# Fitting a nanobody to a Marinifilum fibronectin type-III domain protein

A tyrosine on one of the target's strands offered the starting nanobody both a backbone for hydrogen bonds from CDR1 and a ring for CDR3 to lean against. The target was a fibronectin type-III domain-containing protein from Marinifilum, possibly just one domain of it. All structures and binding effects described here were computed, not measured.

Target sequence: MKNHWTIISKYMLLILMVCNFSSCDNDDTKELEVEIILNKVSYLEFYDSERYQFSWDVESEEHHDFKYSLLLGTTGDNLEVKAKNLEQKYYDVKELEVGTTYYWQVEVIHRGITKKSHISVYKVYDVNDNSLR

Starting nanobody: QVQLVESGGRLVQTGGSLRLSCAASGDTDGIDNMGWFRQAPGKEREFVAAILWSNGTTYYADSVAGRFTISRDNAKNTVALQMNSLKPEDTAIYYCAALVEVLLNPYKRYWGQGTQVTVSS

In silico complex, binder last:
Amino acid sequence: MKNHWTIISKYMLLILMVCNFSSCDNDDTKELEVEIILNKVSYLEFYDSERYQFSWDVESEEHHDFKYSLLLGTTGDNLEVKAKNLEQKYYDVKELEVGTTYYWQVEVIHRGITKKSHISVYKVYDVNDNSLR
Amino acid sequence: QVQLVESGGRLVQTGGSLRLSCAASGDTDGIDNMGWFRQAPGKEREFVAAILWSNGTTYYADSVAGRFTISRDNAKNTVALQMNSLKPEDTAIYYCAALVEVLLNPYKRYWGQGTQVTVSS
Repeated sequence: MKNHWTIISKYMLLILMVCNFSSCDNDDTKELEVEIILNKVSYLEFYDSERYQFSWDVESEEHHDFKYSLLLGTTGDNLEVKAKNLEQKYYDVKELEVGTTYYWQVEVIHRGITKKSHISVYKVYDVNDNSLR
Repeated sequence: QVQLVESGGRLVQTGGSLRLSCAASGDTDGIDNMGWFRQAPGKEREFVAAILWSNGTTYYADSVAGRFTISRDNAKNTVALQMNSLKPEDTAIYYCAALVEVLLNPYKRYWGQGTQVTVSS
């Protein structure tokens, strides 16, 4: 048991020394220094279809050409990529099921380094029951 | 409750231009988007254009894309539709519409009474 601890300690020390003297692997473990702000989902009915705009903002000390991915799912622990390689800070989803609660998240990407936002929730309501004419 | 009042509909010649305006009043704090629909006699109401209130993203029906421009003035709670290169098939009653977030995050749609646009040949 002490031999396992001593071996682990030696590897941990070696890893720290490599990171301290080189920029090679430290950049792979860095998190992007951004704040991701998820906006209210907007509902639009036009053409012969409905659209839901998911939008976000990104605050960063440095200006970068970020790429984005939108993740969407019906449970909070199983979000799937809905759109990727986005250059705009929004994406229109054409079809969502009325009465369903959706969970969504944005991933910001720069030079292979990524950061995920918190997960936000959107429940799809039937607006036709509340329409005035 | 939100009230929508359209203005600017009139008779114009083919190839002409016209600007519609719509003012929203009442409980306007929850406006998500505003836009325009139109209905020609004997036809179903169809979407024309919409603009998101938060970020200004615009949407257009294919039949009007490139000819019509929607814009907004959030301070005045107004939306405008600039209509260029008008055709006889653009003849319709144009309705302003707003989608407004109400209590507990449901949306409610409001309609204006409409303004007549007539495009003569």

Numbering runs sequentially along each chain, without an antibody scheme. Each mutant was made from the baseline, the best design up to that point.

1. Y59K/N105V changed CDR2's Tyr59, which lay against the target's Leu44, Phe46 and Asp92 and hydrogen-bonded to Gln53 and Asp92, and CDR3's Asn105, which grazed target Tyr125. Following these substitutions, the complex showed severely impaired predicted binding. No reliable pose emerged. Lysine probably could not replace a ring that supplied both packing and polar contacts, though either substitution may have contributed.

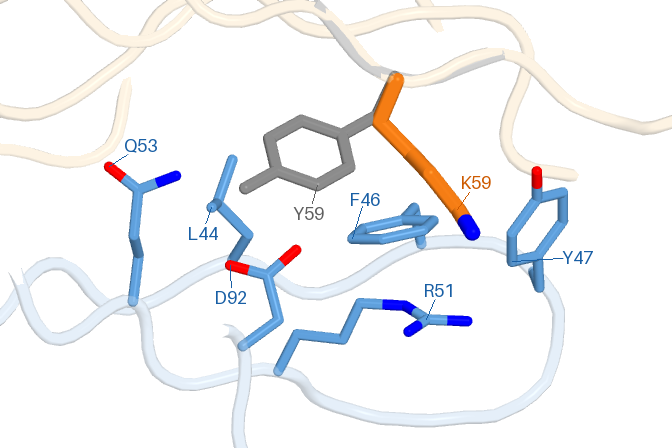
Y59K laid onto the earlier pose, with the old side chain gray, the new one orange, and target Leu44, Phe46, Tyr47, Arg51, Gln53 and Asp92 blue. Here and below, any dashes link polar atoms that lie close in one sampled model; the text goes by what most predictions agree on, which may be fewer bonds.

2. E101G removed a CDR3 glutamate that formed a salt bridge with target Lys40. For this binder, the substitution was predicted to be roughly binding-neutral, and the baseline stayed. The glycine backbone hydrogen-bonded to Lys40, perhaps making up for the lost charge pair.

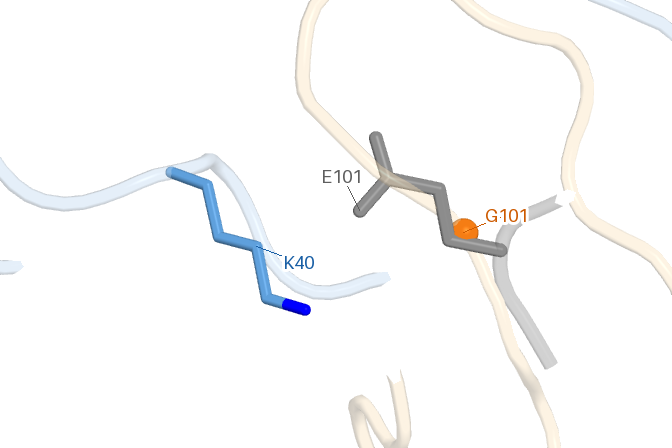
E101G beside target Lys40.

3. R109P replaced a CDR3 arginine that rested against target Glu45 and paired with its charge. Per the model, it probably lowered affinity, and it was dropped. Proline made no lasting target contact, so the missing salt bridge was a likely cause, possibly alongside a more constrained backbone.

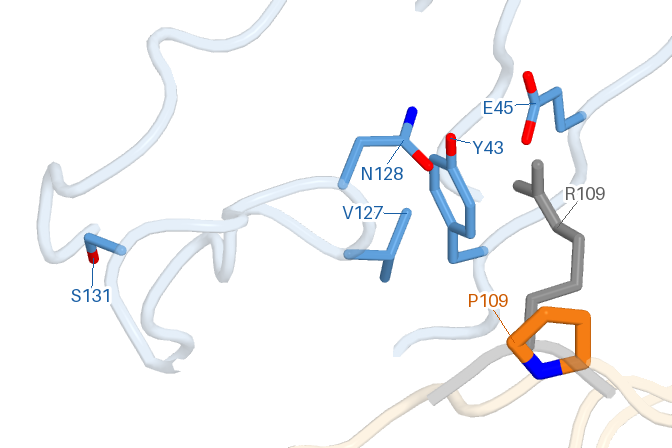
R109P with target Tyr43, Glu45, Val127, Asn128 and Ser131.

4. L104I altered a CDR3 leucine whose backbone hydrogen-bonded to target Tyr125. Following the substitution, modelled binding was essentially unchanged, and leucine stayed. Isoleucine had no persistent contact with the target, suggesting that the bond mattered little.

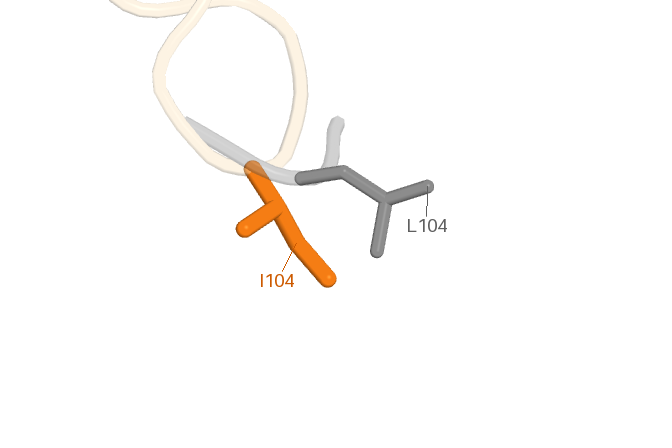
L104I, with no target residue near enough to draw.

5. T57Y/N105I changed CDR2's Thr57, a hydrogen-bond partner of target Gln53, and Asn105, at the edge of target Tyr125. For this binder, the pair hindered predicted binding and was discarded. The new tyrosine lay against target Tyr90 without the Gln53 bond, while the isoleucine found no steady partner. Trading a polar contact for bulk may have been costly, but neither substitution was tested alone.

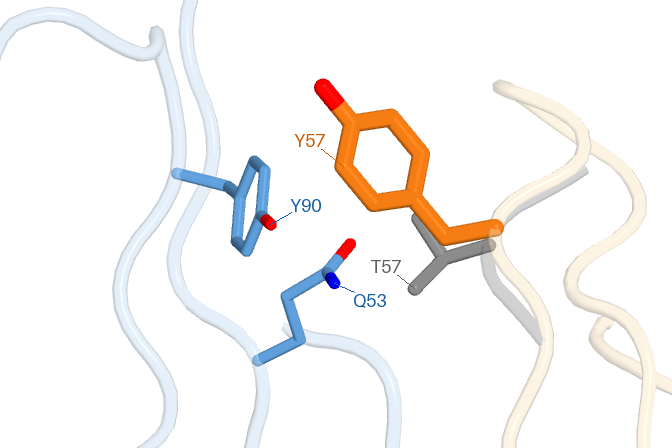
T57Y with target Gln53 and Tyr90.

6. Y59I changed only the tyrosine that spanned the target's Leu44, Phe46, Gln53 and Asp92. Per the model, it probably lowered affinity sharply, so tyrosine stayed. The nanobody could not be placed with confidence. Hydrophobicity alone seemed insufficient here, since isoleucine lacks tyrosine's reach, flat face and hydroxyl.

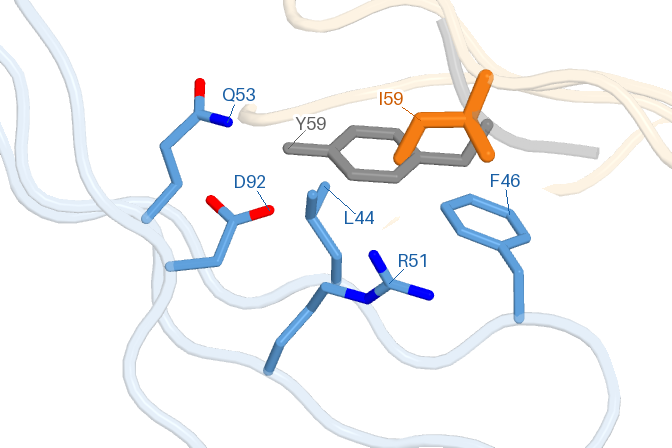
Y59I among target Leu44, Phe46, Arg51, Gln53 and Asp92.

7. D32M/Y59V replaced that same tyrosine along with CDR1's Asp32, which hydrogen-bonded to the target's Ser42 and Tyr43 backbone. Following the pair, computed binding was greatly impaired, and the baseline held. Again there was no trustworthy pose. Losing Tyr59 was plausibly enough to explain this, leaving methionine's effect unknown.

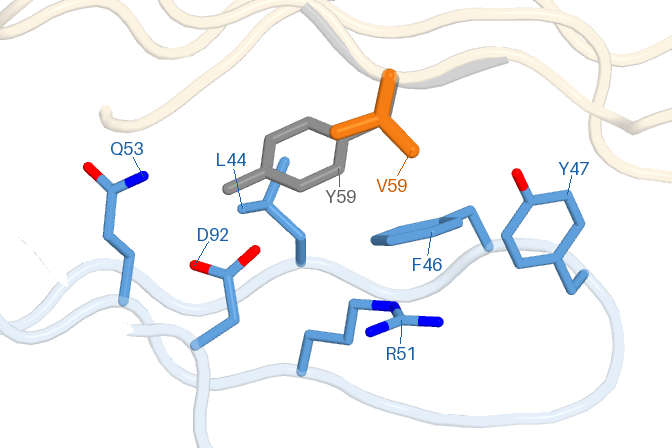
Y59V laid onto the earlier pose, with target Leu44, Phe46, Tyr47, Arg51, Gln53 and Asp92.

8. N33S/P106I shortened CDR1's Asn33, which hydrogen-bonded to the target's Tyr43 backbone and touched Leu44, and replaced CDR3's Pro106, which sat against target Tyr125. For this binder, the combination was predicted to hinder binding and was set aside. Its pose was uncertain. Serine may have fallen short of the strand, or CDR3 may have needed proline's rigidity.

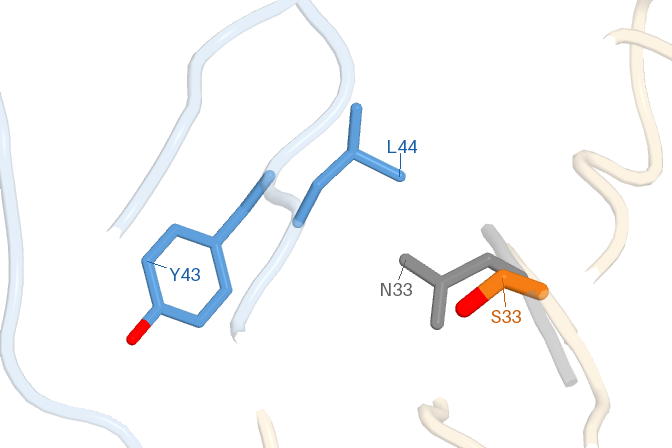
N33S beside target Tyr43 and Leu44.

9. L52V trimmed a CDR2 leucine nestled against the target's Ser42, Leu44 and Gln53. Per the model, it probably boosted affinity greatly, and this mutant became the baseline. Valine still touched Ser42 and Leu44, and new hydrogen bonds joined binder Asn55 to target Ser55 and binder Tyr107 to target Tyr122. The smaller side chain may have let the loops settle more snugly.

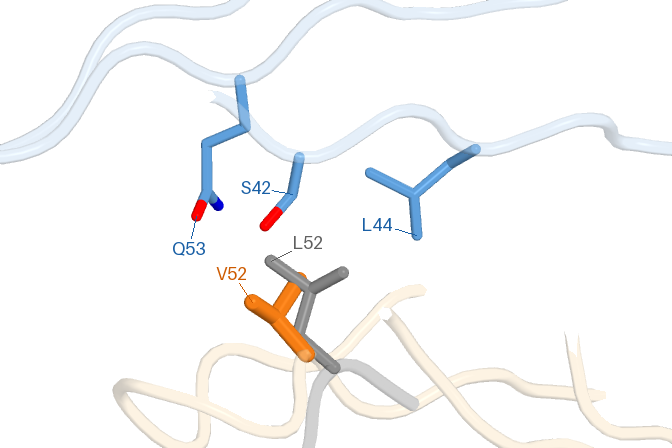
L52V with target Ser42, Leu44 and Gln53.

10. S54D/Y107G changed CDR2's Ser54, which brushed target Ser42, and CDR3's Tyr107, which leaned on target Tyr43 and hydrogen-bonded to Tyr122. Following both substitutions, predicted binding was about the same, and neither was kept. Aspartate made no stable contact, and glycine only skimmed target Val127. The contacts did not explain why losing the ring was tolerated.

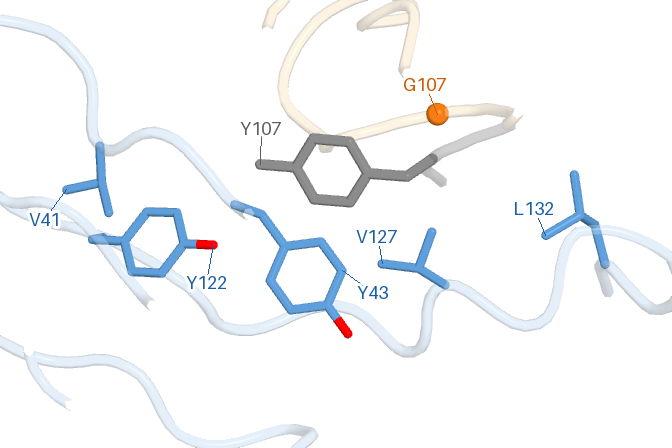
Y107G with target Val41, Tyr43, Tyr122, Val127 and Leu132.

11. V52R/R109M replaced the valine seated on target Ser42 and Leu44, and the arginine holding target Glu45 by its charge and backbone. For this binder, the pair strongly hindered modelled binding and was rejected. No dependable pose was found. Arginine may have crowded position 52, while uncharged methionine could not preserve the salt bridge.

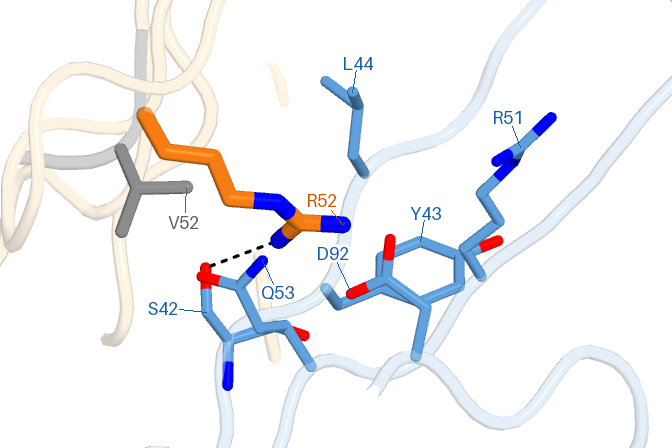
V52R among target Ser42, Tyr43, Leu44, Arg51, Gln53 and Asp92.

12. N55Q/K108N lengthened CDR2's Asn55, which hydrogen-bonded to target Gln53 and Ser55, and changed CDR3's Lys108, which just reached target Leu132. Per the model, the pair probably lowered affinity, and it was not retained. Glutamine kept the Ser55 bond but lost Gln53, and the new asparagine bonded to target Asn128. The pose shifted, adding CDR3 contacts around target Val127 but breaking binder Arg109's bond to the target's Glu45 backbone. The gains apparently did not cover the losses.

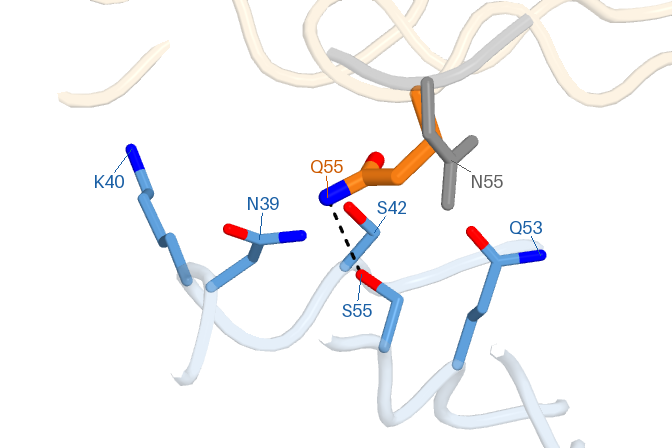
N55Q with target Asn39, Lys40, Ser42, Gln53 and Ser55.

13. L99I/E101Q altered CDR3's Leu99, which touched target Tyr43, and Glu101, the salt-bridge partner of target Lys40. Following these substitutions, the complex showed improved predicted binding, making this the new baseline. Isoleucine reached the target's Glu45 as well as Tyr43, while glutamine hydrogen-bonded to Lys40 and lay against Tyr125. Binder Tyr107 gained packing with target Tyr125 and Val127 and a backbone bond to Asp126. A broader CDR3 fit probably helped, though the credit could not be divided.

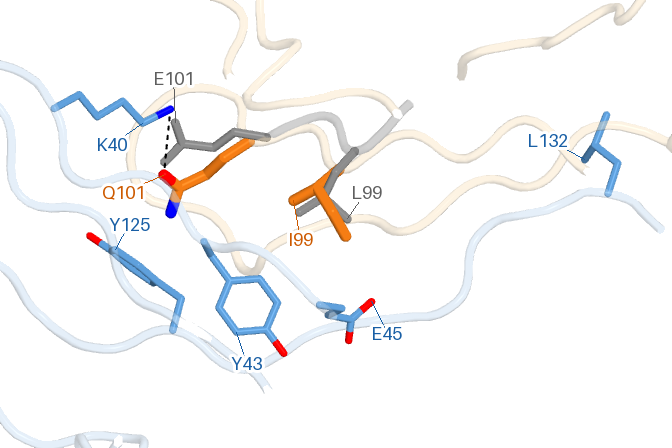
L99I/E101Q with target Lys40, Tyr43, Glu45, Tyr125 and Leu132.

14. P106I, now alone, replaced a proline in light contact with target Tyr125, Asp126 and Asn128. For this binder, it was expected to hinder binding, so proline stayed. Isoleucine and neighbouring Asn105 both pressed against target Tyr125, but binder Gln101 lost its contact there, and binder Tyr107 lost its bonds to target Tyr122 and Asp126. Proline's likely job was to shape the loop for its neighbours.

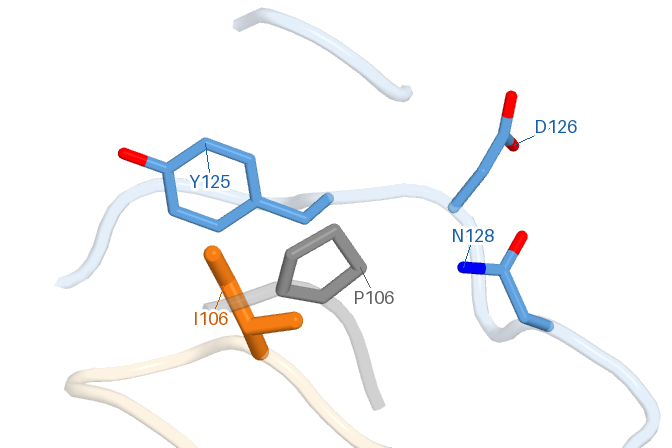
P106I beside target Tyr125, Asp126 and Asn128.

15. N55M/Y107F removed the amide bonded to target Gln53 and the hydroxyl bonded to target Tyr122. Per the model, the pair probably lowered affinity substantially, and the baseline stood. Methionine lay against target Ser55, Lys89 and Tyr90. Phenylalanine touched target Ser42, Tyr43 and Tyr122, but lacked the tyrosine's backbone bonds to Asp126 and Asn128, and binder Ile99 and Gln101 also lost packing. Since an earlier mutant had tolerated glycine at 107, suspicion fell on position 55, though neither change was isolated.

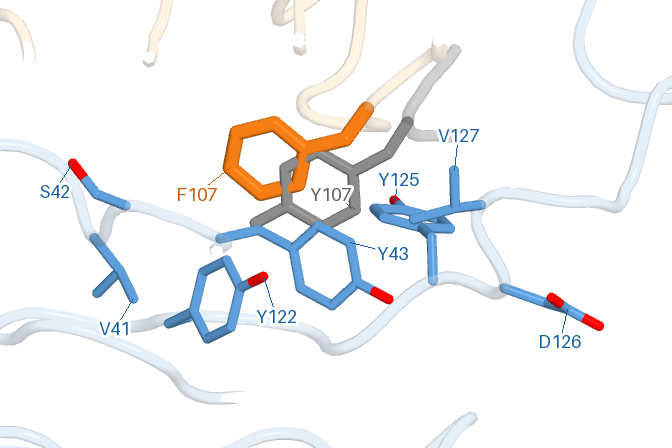
Y107F among target Val41, Ser42, Tyr43, Tyr122, Tyr125, Asp126 and Val127.

16. N105S shortened the CDR3 asparagine that grazed target Tyr125. Following the substitution, computed binding was about unchanged, and it was not adopted. Serine made similarly faint contact, while binder Gln101 stopped packing against Tyr125. Neither contact appeared decisive.

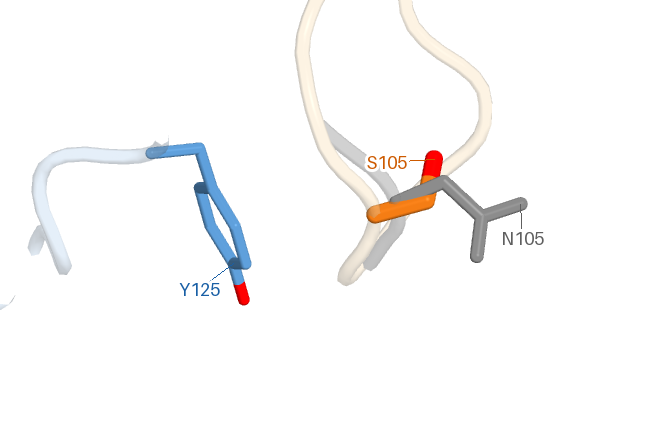
N105S beside target Tyr125.

The best design carried L52V/L99I/E101Q. It had a confidently modelled interface and was predicted to bind far better than the start.

Final nanobody: QVQLVESGGRLVQTGGSLRLSCAASGDTDGIDNMGWFRQAPGKEREFVAAIVWSNGTTYYADSVAGRFTISRDNAKNTVALQMNSLKPEDTAIYYCAAIVQVLLNPYKRYWGQGTQVTVSS

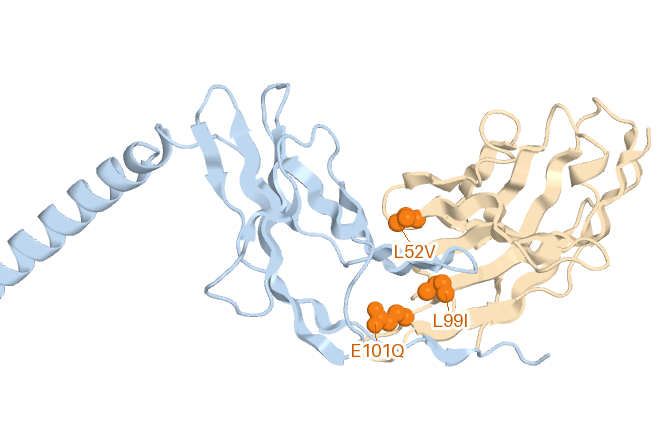
The final complex, with the target pale blue, the binder pale orange and side chains that differ from the start as orange spheres.

For this target, the predictions favored a CDR2 with tyrosine at 59, covering the target's Leu44 and Phe46 while bonding to Gln53 and Asp92, and a compact valine at 52. Short polar residues at 55 and 57 appeared to suit target Gln53, and CDR1's Asp32 and Asn33 held the target's Tyr43 backbone, though these positions were changed only in pairs. In CDR3, the predictions favored Ile99 together with Gln101, proline at 106, and arginine at 109 opposite target Glu45. They tolerated conservative changes at 104 and 105. They argued against replacing Tyr59, Pro106 or Arg109 and, less certainly, against a long charged residue at 52 or larger side chains at 55 and 57.